Reading a nanobody interface with a bacterial MmcQ/YjbR family DNA-binding protein

The target, the MmcQ/YjbR family protein: MTTREEALAYCLTFPNVYQDAPFHDDNWQLARYKKNKKTFALVYERGGSIWVNVKVAPEWRDFWRQTYEAVIPGWHQNKEHWNTIILDGSVPENDIKRMIAESYDLIVGKAARKTVRKTKKIVQD

The starting binder, a nanobody: EVQLVESGGGVVQPGGSLRLSCAASGFAFDSLSMYWYRQAAGIERELIASIFSTGLTLYVDSVKGRFTISRDNSENTMYLQMNSLRAEDTGLYYCAKIRFDDDSDDDDNDKEYYVWGQGTLVTVSS

Predicted complex (target, then binder):
């Protein structure tokens, strides 16, 4: 996986997602979850390669950074919870898919938590 | 209320097998990543495996090829099949999920980042 089209195509296989370009910059293409409009992948070109920013759990964050030189602290993101994947061919496709999948689940989890809180409010009244 | 309950721990000889279970309630289990951690005496908890909502799995090197994480969304249960157990696998095993207690989507809340079970003890000894 090395192209913008490949990365976005995988992102769009997830349930309830859409592609958006909210920065008025066609270079930045976002994969977002419909229910909360949160972004789980930011896909853009930098330095002649496609870069993908993904959310990550802290322990996997360091695992990926130590495993791949092409996985760096999230560019223009909170570096504690985000990684950037440089799609230069050095990161195996299955590992890119794992990183995108966890990012999606973390964003969906925020929506699921909000749904549970709303249900709890209704029950308590 | 979110609850995670681990079970299936016990005493086993080296080379043996155990299957751990994590029963989950109070959240949309089928939509979330789930995590297994372990803690040996005198050591901090370490992440050992994850299973994502897609069914994709990820393992640390020390357990890869020996441990298999799985989920049964109809029973809201995650499993850890542990084969070829070694003395160094001895410890308290926890399942976990990410906690989202506030409206800040980007905030690092380290002390509240995970929801933990009580743990189940695995002892590998001859």
């Amino acid at each position: 996986m090395t192209t913008r089209e490949e990365a976005l195509a995988y992102c769009l296989t997830f349930p309830n997602v859409y592609q958006d370009a909210p920065f008025h910059d066609d270079n930045w293409q976002l994969a977002r979850y419909k229910k909360n409009k949160k972004t789980f992948a930011l896909v853009y070109e930098r330095g002649g390669s496609i870069w993908v920013n993904v959310k990550v759990a802290p322990e996997w964050r360091d695992f990926w950074r130590q495993t791949y030189e092409a996985v760096i602290p999230g560019w223009h993101q909170n570096k504690e919870h985000w990684n950037t994947i440089i799609l230069d061919g050095s990161v195996p496709e299955n590992d890119i898919k794992r990183m995108i999948a966890e990012s999606y689940d973390l964003i969906v989890g925020k929506a699921a938590r909000k749904t549970v809180r709303k249900t709890k409010k209704i029950v308590q009244d | 209320e979110v609850q995670l309950v681990e079970s299936g721990g016990g005493v086993v000889q080296p080379g043996g097998s155990l299957r751990l279970s994590c029963a989950a309630s109070g959240f949309a289990f089928d939509s979330l990543s789930m995590y297994w951690y372990r803690q040996a005496a005198g050591i901090e908890r370490e992440l050992i495996a994850s299973i994502f909502s897609t069914g994709l799995t990820l393992y640390v090197d020390s357990v890869k090829g020996r441990f298999t994480i799985s989920r049964d969304n109809s029973e809201n249960t995650m499993y850890l099949q542990m084969n070829s157990l070694r003395a160094e696998d001895t410890g308290l095993y926890y399942c976990a999920k990410i906690r989202f207690d506030d409206d800040s989507d980007d905030d690092d809340n380290d002390k509240e980042y995970y929801v933990w079970g009580q743990g189940t003890l695995v002892t590998v000894s001859s």

The site is largely helical. One stretch of the target offers E59 and W60, another runs from K97 through E102 and D105 to G109, and a loop rich in lysine and arginine follows. The nanobody meets it with its three binding loops, CDR1 to CDR3, and part of its framework. Residues are numbered sequentially along each chain, without an antibody numbering scheme.

All structures and outcomes here are computed, with nothing measured in a laboratory. Every mutation is in the binder, and each mutant is compared with the parent sequence, meaning the best design so far.

Problem. What happens when F52K replaces an aromatic ring in CDR2 with lysine?

Solution. Predicted affinity decreases, so the parent sequence stays. Binder F52 lies against target R98, A101 and E102. The mutant docks differently, with its lysine forming a salt bridge to target D26. A flexible, charged chain probably covers the original patch less well than the ring.

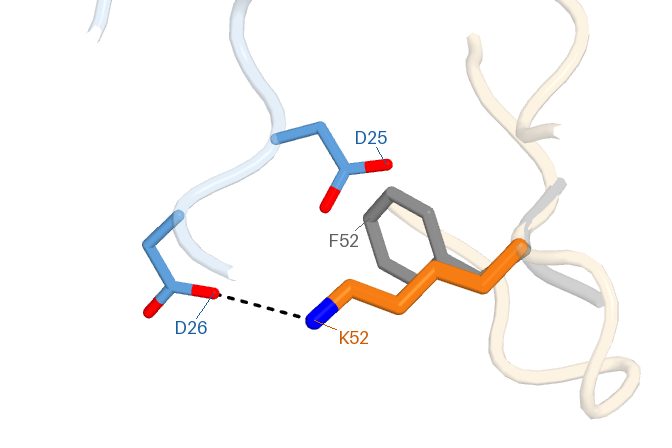
F52K near target D25 and D26, with the old binder laid onto the new pose, the old side chain gray, the new one orange and target residues blue. Throughout, dashed lines are the polar contacts of just the one model drawn; the text goes by what most predictions agree on, which may be fewer bonds.

Problem. How does S53Y, a tyrosine for a serine in CDR2, fare?

Solution. The modelled interface deteriorates sharply. Binder S53 hydrogen-bonds to target D105 through both backbone and side chain, whereas the mutant cannot be placed reliably. The likely trouble is that a large ring does not fit where serine makes such close bonds.

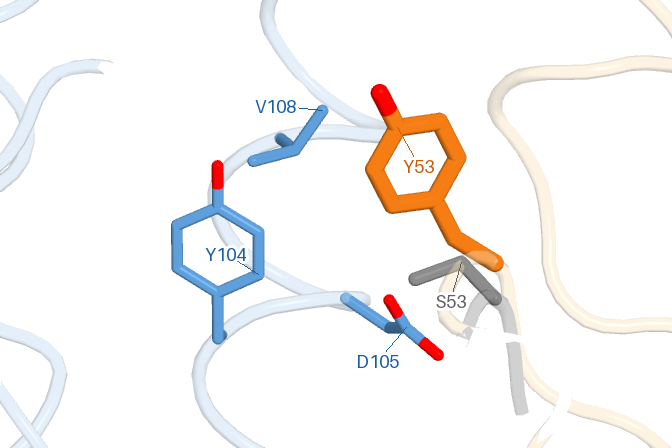
S53Y with target Y104, D105 and V108.

Problem. What does T54N, also in CDR2, do?

Solution. It is predicted to strengthen binding and joins the parent sequence. Threonine rests against target F14, while asparagine makes a hydrogen bond to target Y10. The amide's longer reach plausibly gives it access to this polar partner.

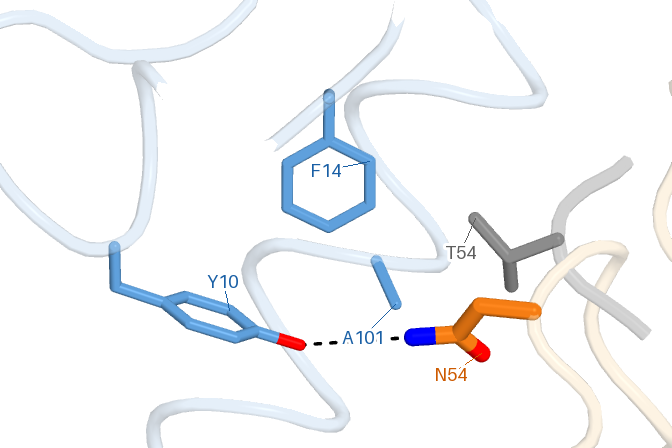
T54N with target Y10, F14 and A101.

Problem. What follows from combining S53N and L58F in CDR2?

Solution. Predicted affinity decreases greatly, and neither is kept. In the parent sequence, binder S53 bonds to target D105 and binder L58 nestles against target W60, W64 and R98. The mutant has no dependable pose. Either larger side chain might crowd its partners, but their effects cannot be separated.

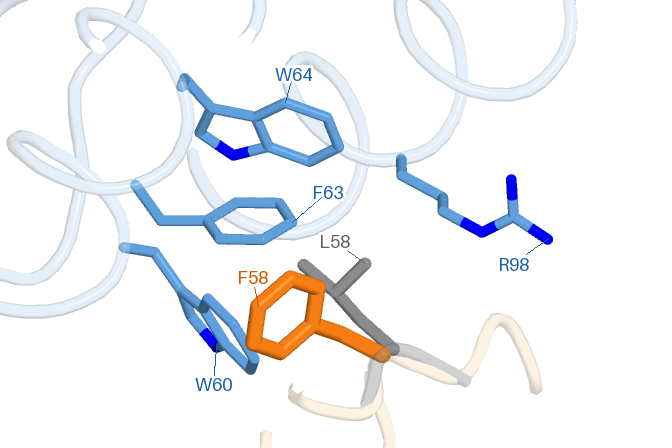
L58F with target W60, F63, W64 and R98, the mutant laid onto the earlier pose.

Problem. How does the interface respond to F52M, which puts a nonpolar methionine in CDR2?

Solution. The modelled interface deteriorates severely. Methionine touches the same target residues as phenylalanine, R98, A101 and E102, so the contacts do not explain the loss. One inference is that this patch favors a flat, rigid ring over a flexible chain.

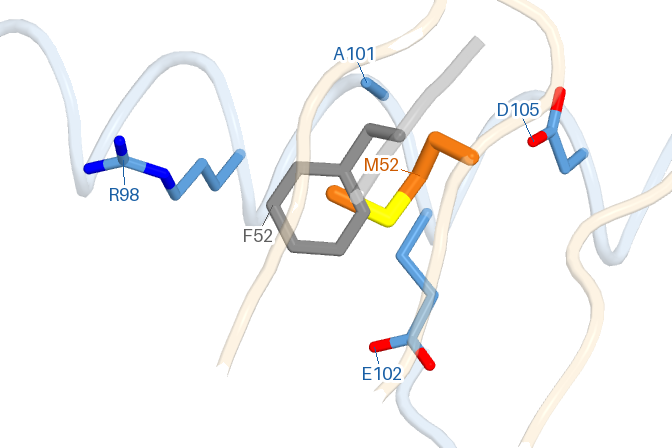
F52M with target R98, A101, E102 and D105.

Problem. What is the effect of lengthening a CDR3 acid with D102E?

Solution. Predicted affinity is about the same, and aspartate stays. Binder D102 meets target R113 with a salt bridge and a backbone hydrogen bond, while glutamate simply rests against it. Those polar links seem to add little here.

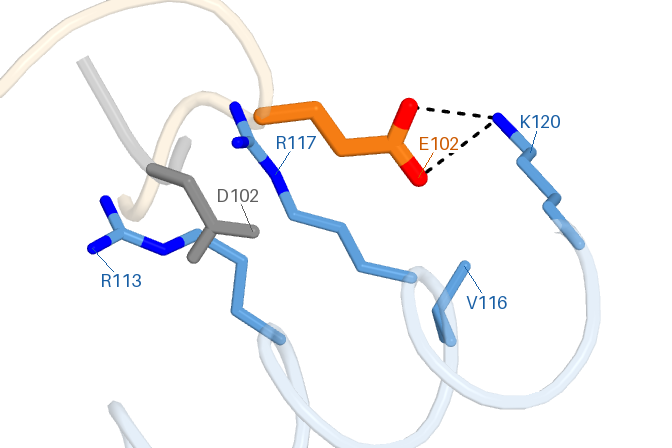
D102E with target R113, V116, R117 and K120, the old binder laid onto the new pose.

Problem. What if D103I and D107Y replace two CDR3 acids with bulkier, uncharged residues?

Solution. The pair is expected to reduce affinity greatly. Binder D103 only grazes target R113, and isoleucine only grazes target K55. Binder D107, however, has a salt bridge to target K55 and a backbone hydrogen bond to target H81, whereas tyrosine just brushes that histidine. Losing these bonds is a plausible cause, though neither mutation is tested alone.

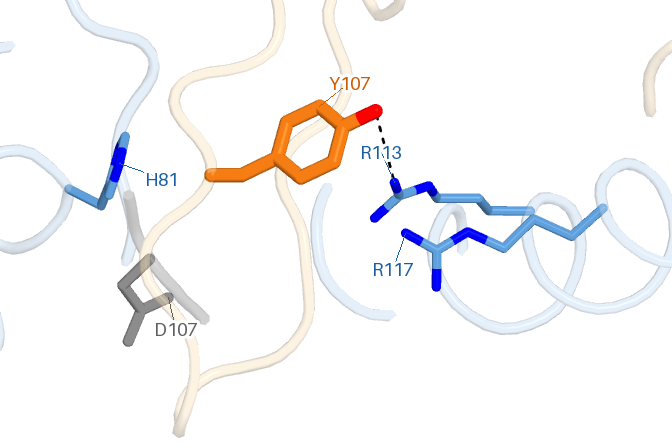
D107Y with target H81, R113 and R117, the old binder laid onto the new pose.

Problem. How do S33A in CDR1 and F100Y in CDR3 fare together?

Solution. The modelled interface improves, and both are carried forward. Alanine gives up serine's side-chain hydrogen bond to target D105 but keeps the backbone bond and the packing. Where binder F100 lies against target G109, tyrosine also reaches target L106, K110 and R113. Its hydroxyl bonds to the backbone of target L106, and its own backbone bonds to target R113. This broader contact may account for the gain, but alanine could contribute too.

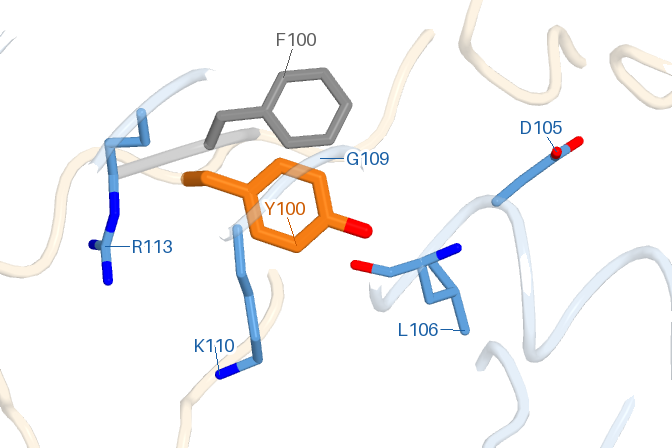
F100Y with target D105, L106, G109, K110 and R113.

Problem. What comes of L32F in CDR1 with S53Q in CDR2?

Solution. They are predicted to weaken binding substantially. Binder L32 lightly touches target D105 and G109, and binder S53 bonds to that same aspartate. The mutant finds no reliable placement. Crowding at binder position 53 again fits, although the new phenylalanine may share the blame.

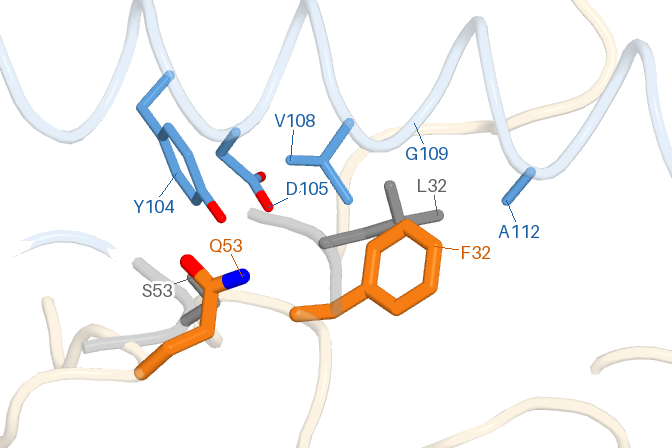
S53Q and L32F with target Y104, D105, V108, G109 and A112.

Problem. What does a leucine in CDR1, S31L, change?

Solution. Predicted affinity holds roughly steady, so the parent sequence stands. Serine skims target D105 and V108, and leucine settles more fully against the valine. Meanwhile, binder Y100 loses its hydrogen bond to the backbone of target L106. The changes may offset each other, or both may matter little.

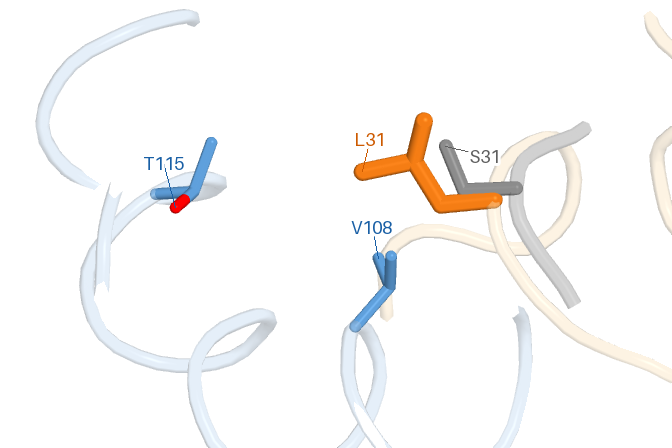
S31L with target V108 and T115.

Problem. What happens with S31N, L32R and Y35V in CDR1, plus L56W in CDR2?

Solution. Predicted affinity decreases steeply, and the model offers no trustworthy pose. In the parent sequence, binder S31 and L32 make only glancing contacts. Binder Y35 lies on target A57 and bonds to target E102, while binder L56 leans on target K97 and R98. Removing the tyrosine or enlarging the leucine could be costly, but no single cause can be assigned.

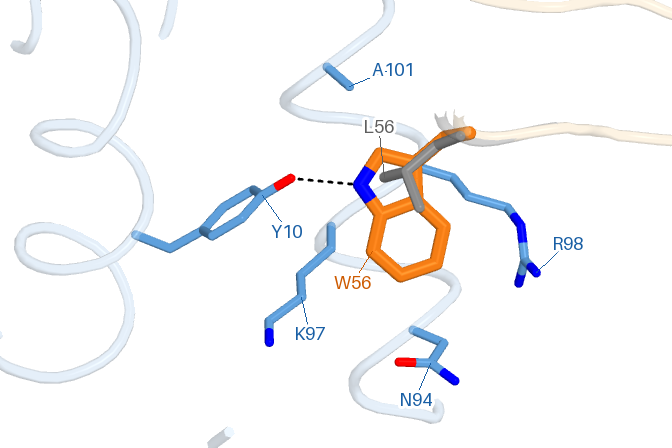
L56W with target Y10, N94, K97, R98 and A101.

Problem. How does F52K in CDR2 behave alongside D103E in CDR3?

Solution. This mutant is expected to reduce affinity sharply. The parent sequence has binder F52 on target R98, A101 and E102, and binder D103 now in a salt bridge with target R117. The mutant's placement is too uncertain to read contacts from. The earlier substitutions make loss of the ring a likely factor, while the glutamate's share is unknown.

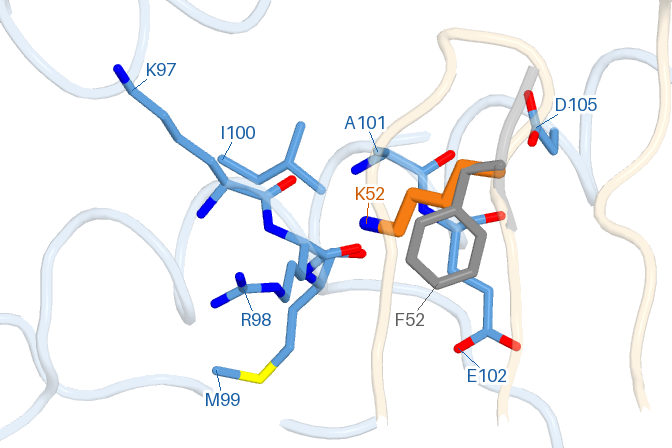
F52K with target K97 through E102 and D105, the mutant laid onto the earlier pose.

Problem. What results from S53T in CDR2 and D107F in CDR3?

Solution. The modelled interface deteriorates. Threonine keeps serine's hydrogen bonds to target D105 and presses against it, but binder A33 loses its backbone bond to that residue. Binder D107 has no stable contact at this stage, and phenylalanine hardly reaches target H81. Threonine's extra methyl group may disturb the fit around target D105, though the CDR3 mutation could also matter.

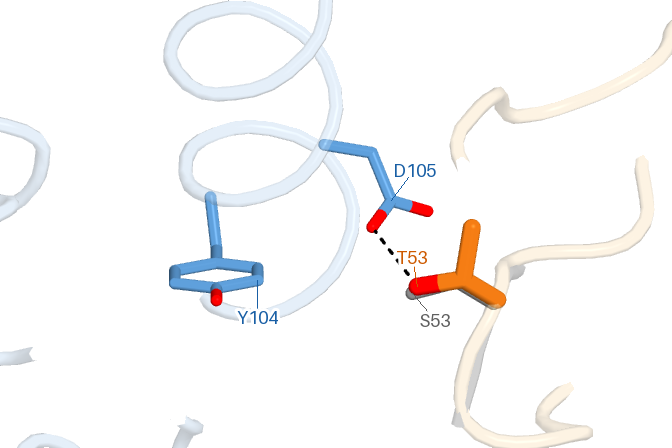
S53T with target Y104 and D105.

Problem. How does D101Y, exchanging a CDR3 acid for an aromatic residue, turn out?

Solution. Predicted affinity is essentially unchanged, and the mutation is not kept. Aspartate has only a marginal contact with target R113, and tyrosine finds no lasting partner. Neither appears to contribute much.

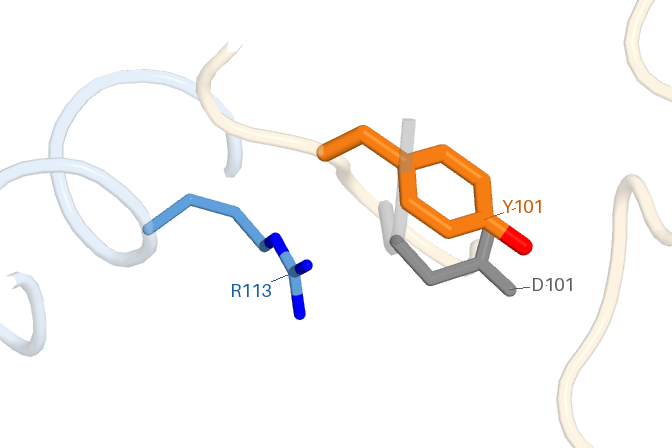
D101Y with target R113.

Problem. What is the effect of Y59I in CDR2?

Solution. It is predicted to weaken binding. Tyrosine scarcely touches target W60 and isoleucine makes no consistent contact, a difference too small to explain the result. The tyrosine might help position its binder neighbors L58 and V60.

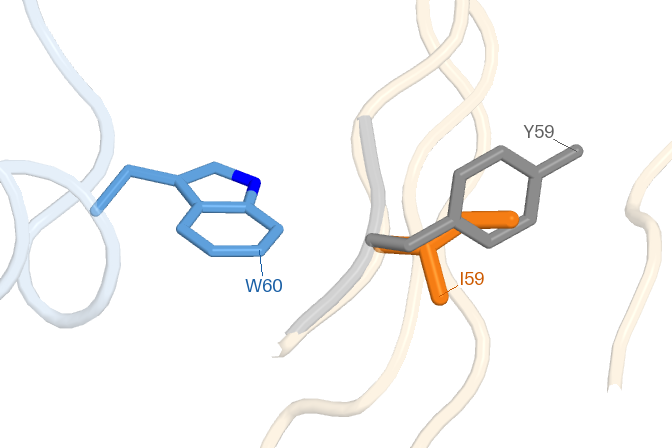
Y59I with target W60.

Problem. What happens when Y114R places a positive charge near the end of CDR3?

Solution. Predicted affinity increases, and arginine enters the parent sequence. Tyrosine's hydrogen bond to target E59 becomes a salt bridge, a charge pairing that plausibly drives the gain. Other contacts move as well. Binder L58 gains target F63, binder Y35 leaves target A57, and binder R99 comes near the like charge of target R113. Binder Y100 picks up target K55 while losing target G109 and its bond to target L106.

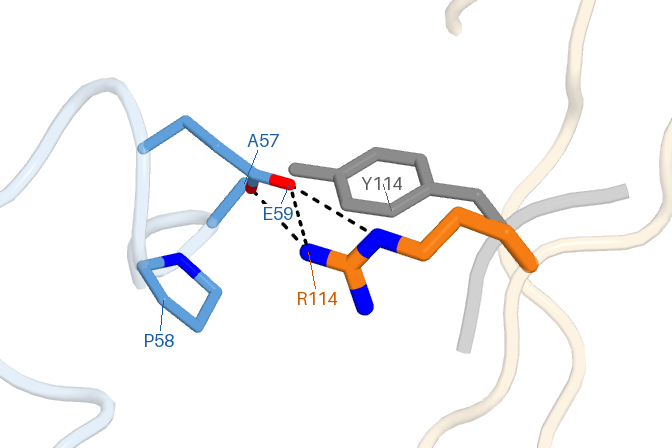
Y114R with target A57, P58 and E59.

Problem. How do F27W and Y35L in CDR1, F52L in CDR2 and D101T in CDR3 act together?

Solution. The modelled interface deteriorates greatly, and all are discarded. Binder position 27 has no regular partner before or after. Y35L removes the hydrogen bond to target E102, and D101T removes a salt bridge that the current parent sequence makes with target R113. Binder L52 still touches target R98, A101 and E102. The pose shifts, giving binder D107 a salt bridge to target K38 but costing packing against target K55, F63 and H81. Loss of the binder's rings at 35 and 52 is a reasonable suspect, though this mutant cannot establish it.

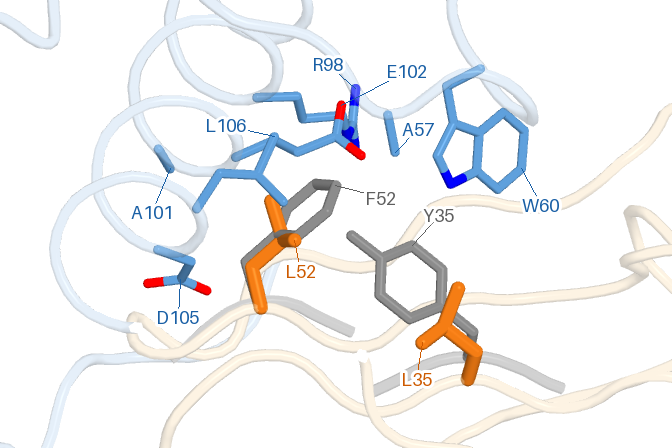
F52L and Y35L with target A57, W60, R98, A101, E102, D105 and L106.

Problem. What follows from S31L in CDR1 with S104D, E112L and the reversal R114Y in CDR3?

Solution. The combination is expected to enhance affinity and is kept whole. Binder S104 has no settled partner, whereas aspartate forms a salt bridge with target K114. E112L retains packing against target P58 but gives up the contact and hydrogen bond with target H81. R114Y returns to a hydrogen bond with target E59, and binder L31, like serine, only brushes target D105 and V108. Elsewhere, binder Y35 regains target A57, and binder Y100 leaves target K110 to touch target H81 and bond to the backbone of target V56. An added acid should suit the target's basic loop, but the credit belongs to the group.

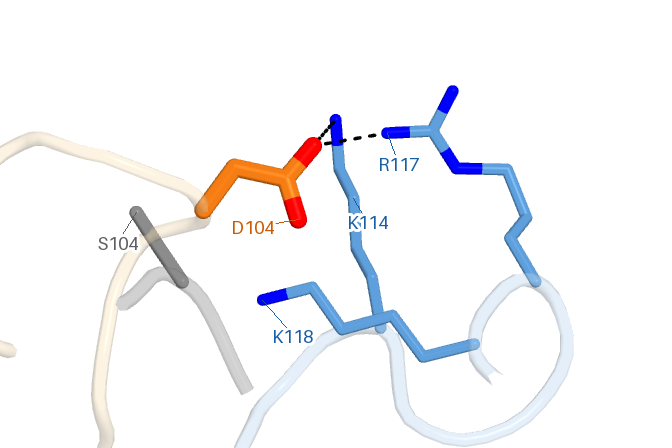
S104D with target K114, R117 and K118.

That mutant is the best design overall: EVQLVESGGGVVQPGGSLRLSCAASGFAFDLLAMYWYRQAAGIERELIASIFSNGLTLYVDSVKGRFTISRDNSENTMYLQMNSLRAEDTGLYYCAKIRYDDDDDDDDNDKLYYVWGQGTLVTVSS

It differs from the start by S31L, S33A, T54N, F100Y, S104D and E112L. Its interface is modelled with confidence, and its predicted affinity is far higher than that of the starting binder.

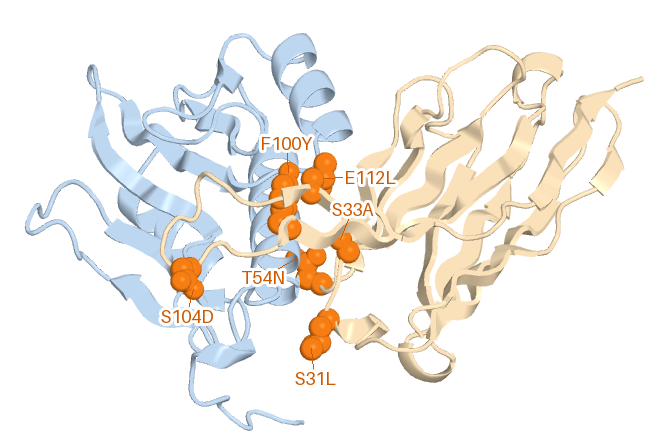
The whole final complex, with the target pale blue, the binder pale orange and side chains that differ from the start as orange spheres.

The predictions favor a binder that fits closely along the target helix bearing R98 to D105. Phenylalanine is preferred at binder position 52, over target R98, A101 and E102. Small residues, serine at binder 53 and alanine or serine at binder 33, hydrogen-bond to target D105. Asparagine at binder 54 reaches target Y10, and tyrosine at binder 35 bonds to target E102. Nearby, binder Y37, L47, S50, L58 and V60 cover the patch around target E59 and W60, although none is tested alone. Binder position 114 supplies another partner for target E59: arginine is favored as a single mutation, yet tyrosine serves in the best design.

In CDR3, whose contacts vary between models, the favored combinations carry tyrosine at binder position 100 and acidic side chains facing the target's lysines. The predictions argue against replacing binder F52, even with another nonpolar residue, and against enlarging binder S53, exchanging binder Y59 for isoleucine, or swapping both binder D103 and D107 for bulky uncharged residues. With less certainty, since it changes only alongside other mutations, they also favor leaving binder Y35 in place.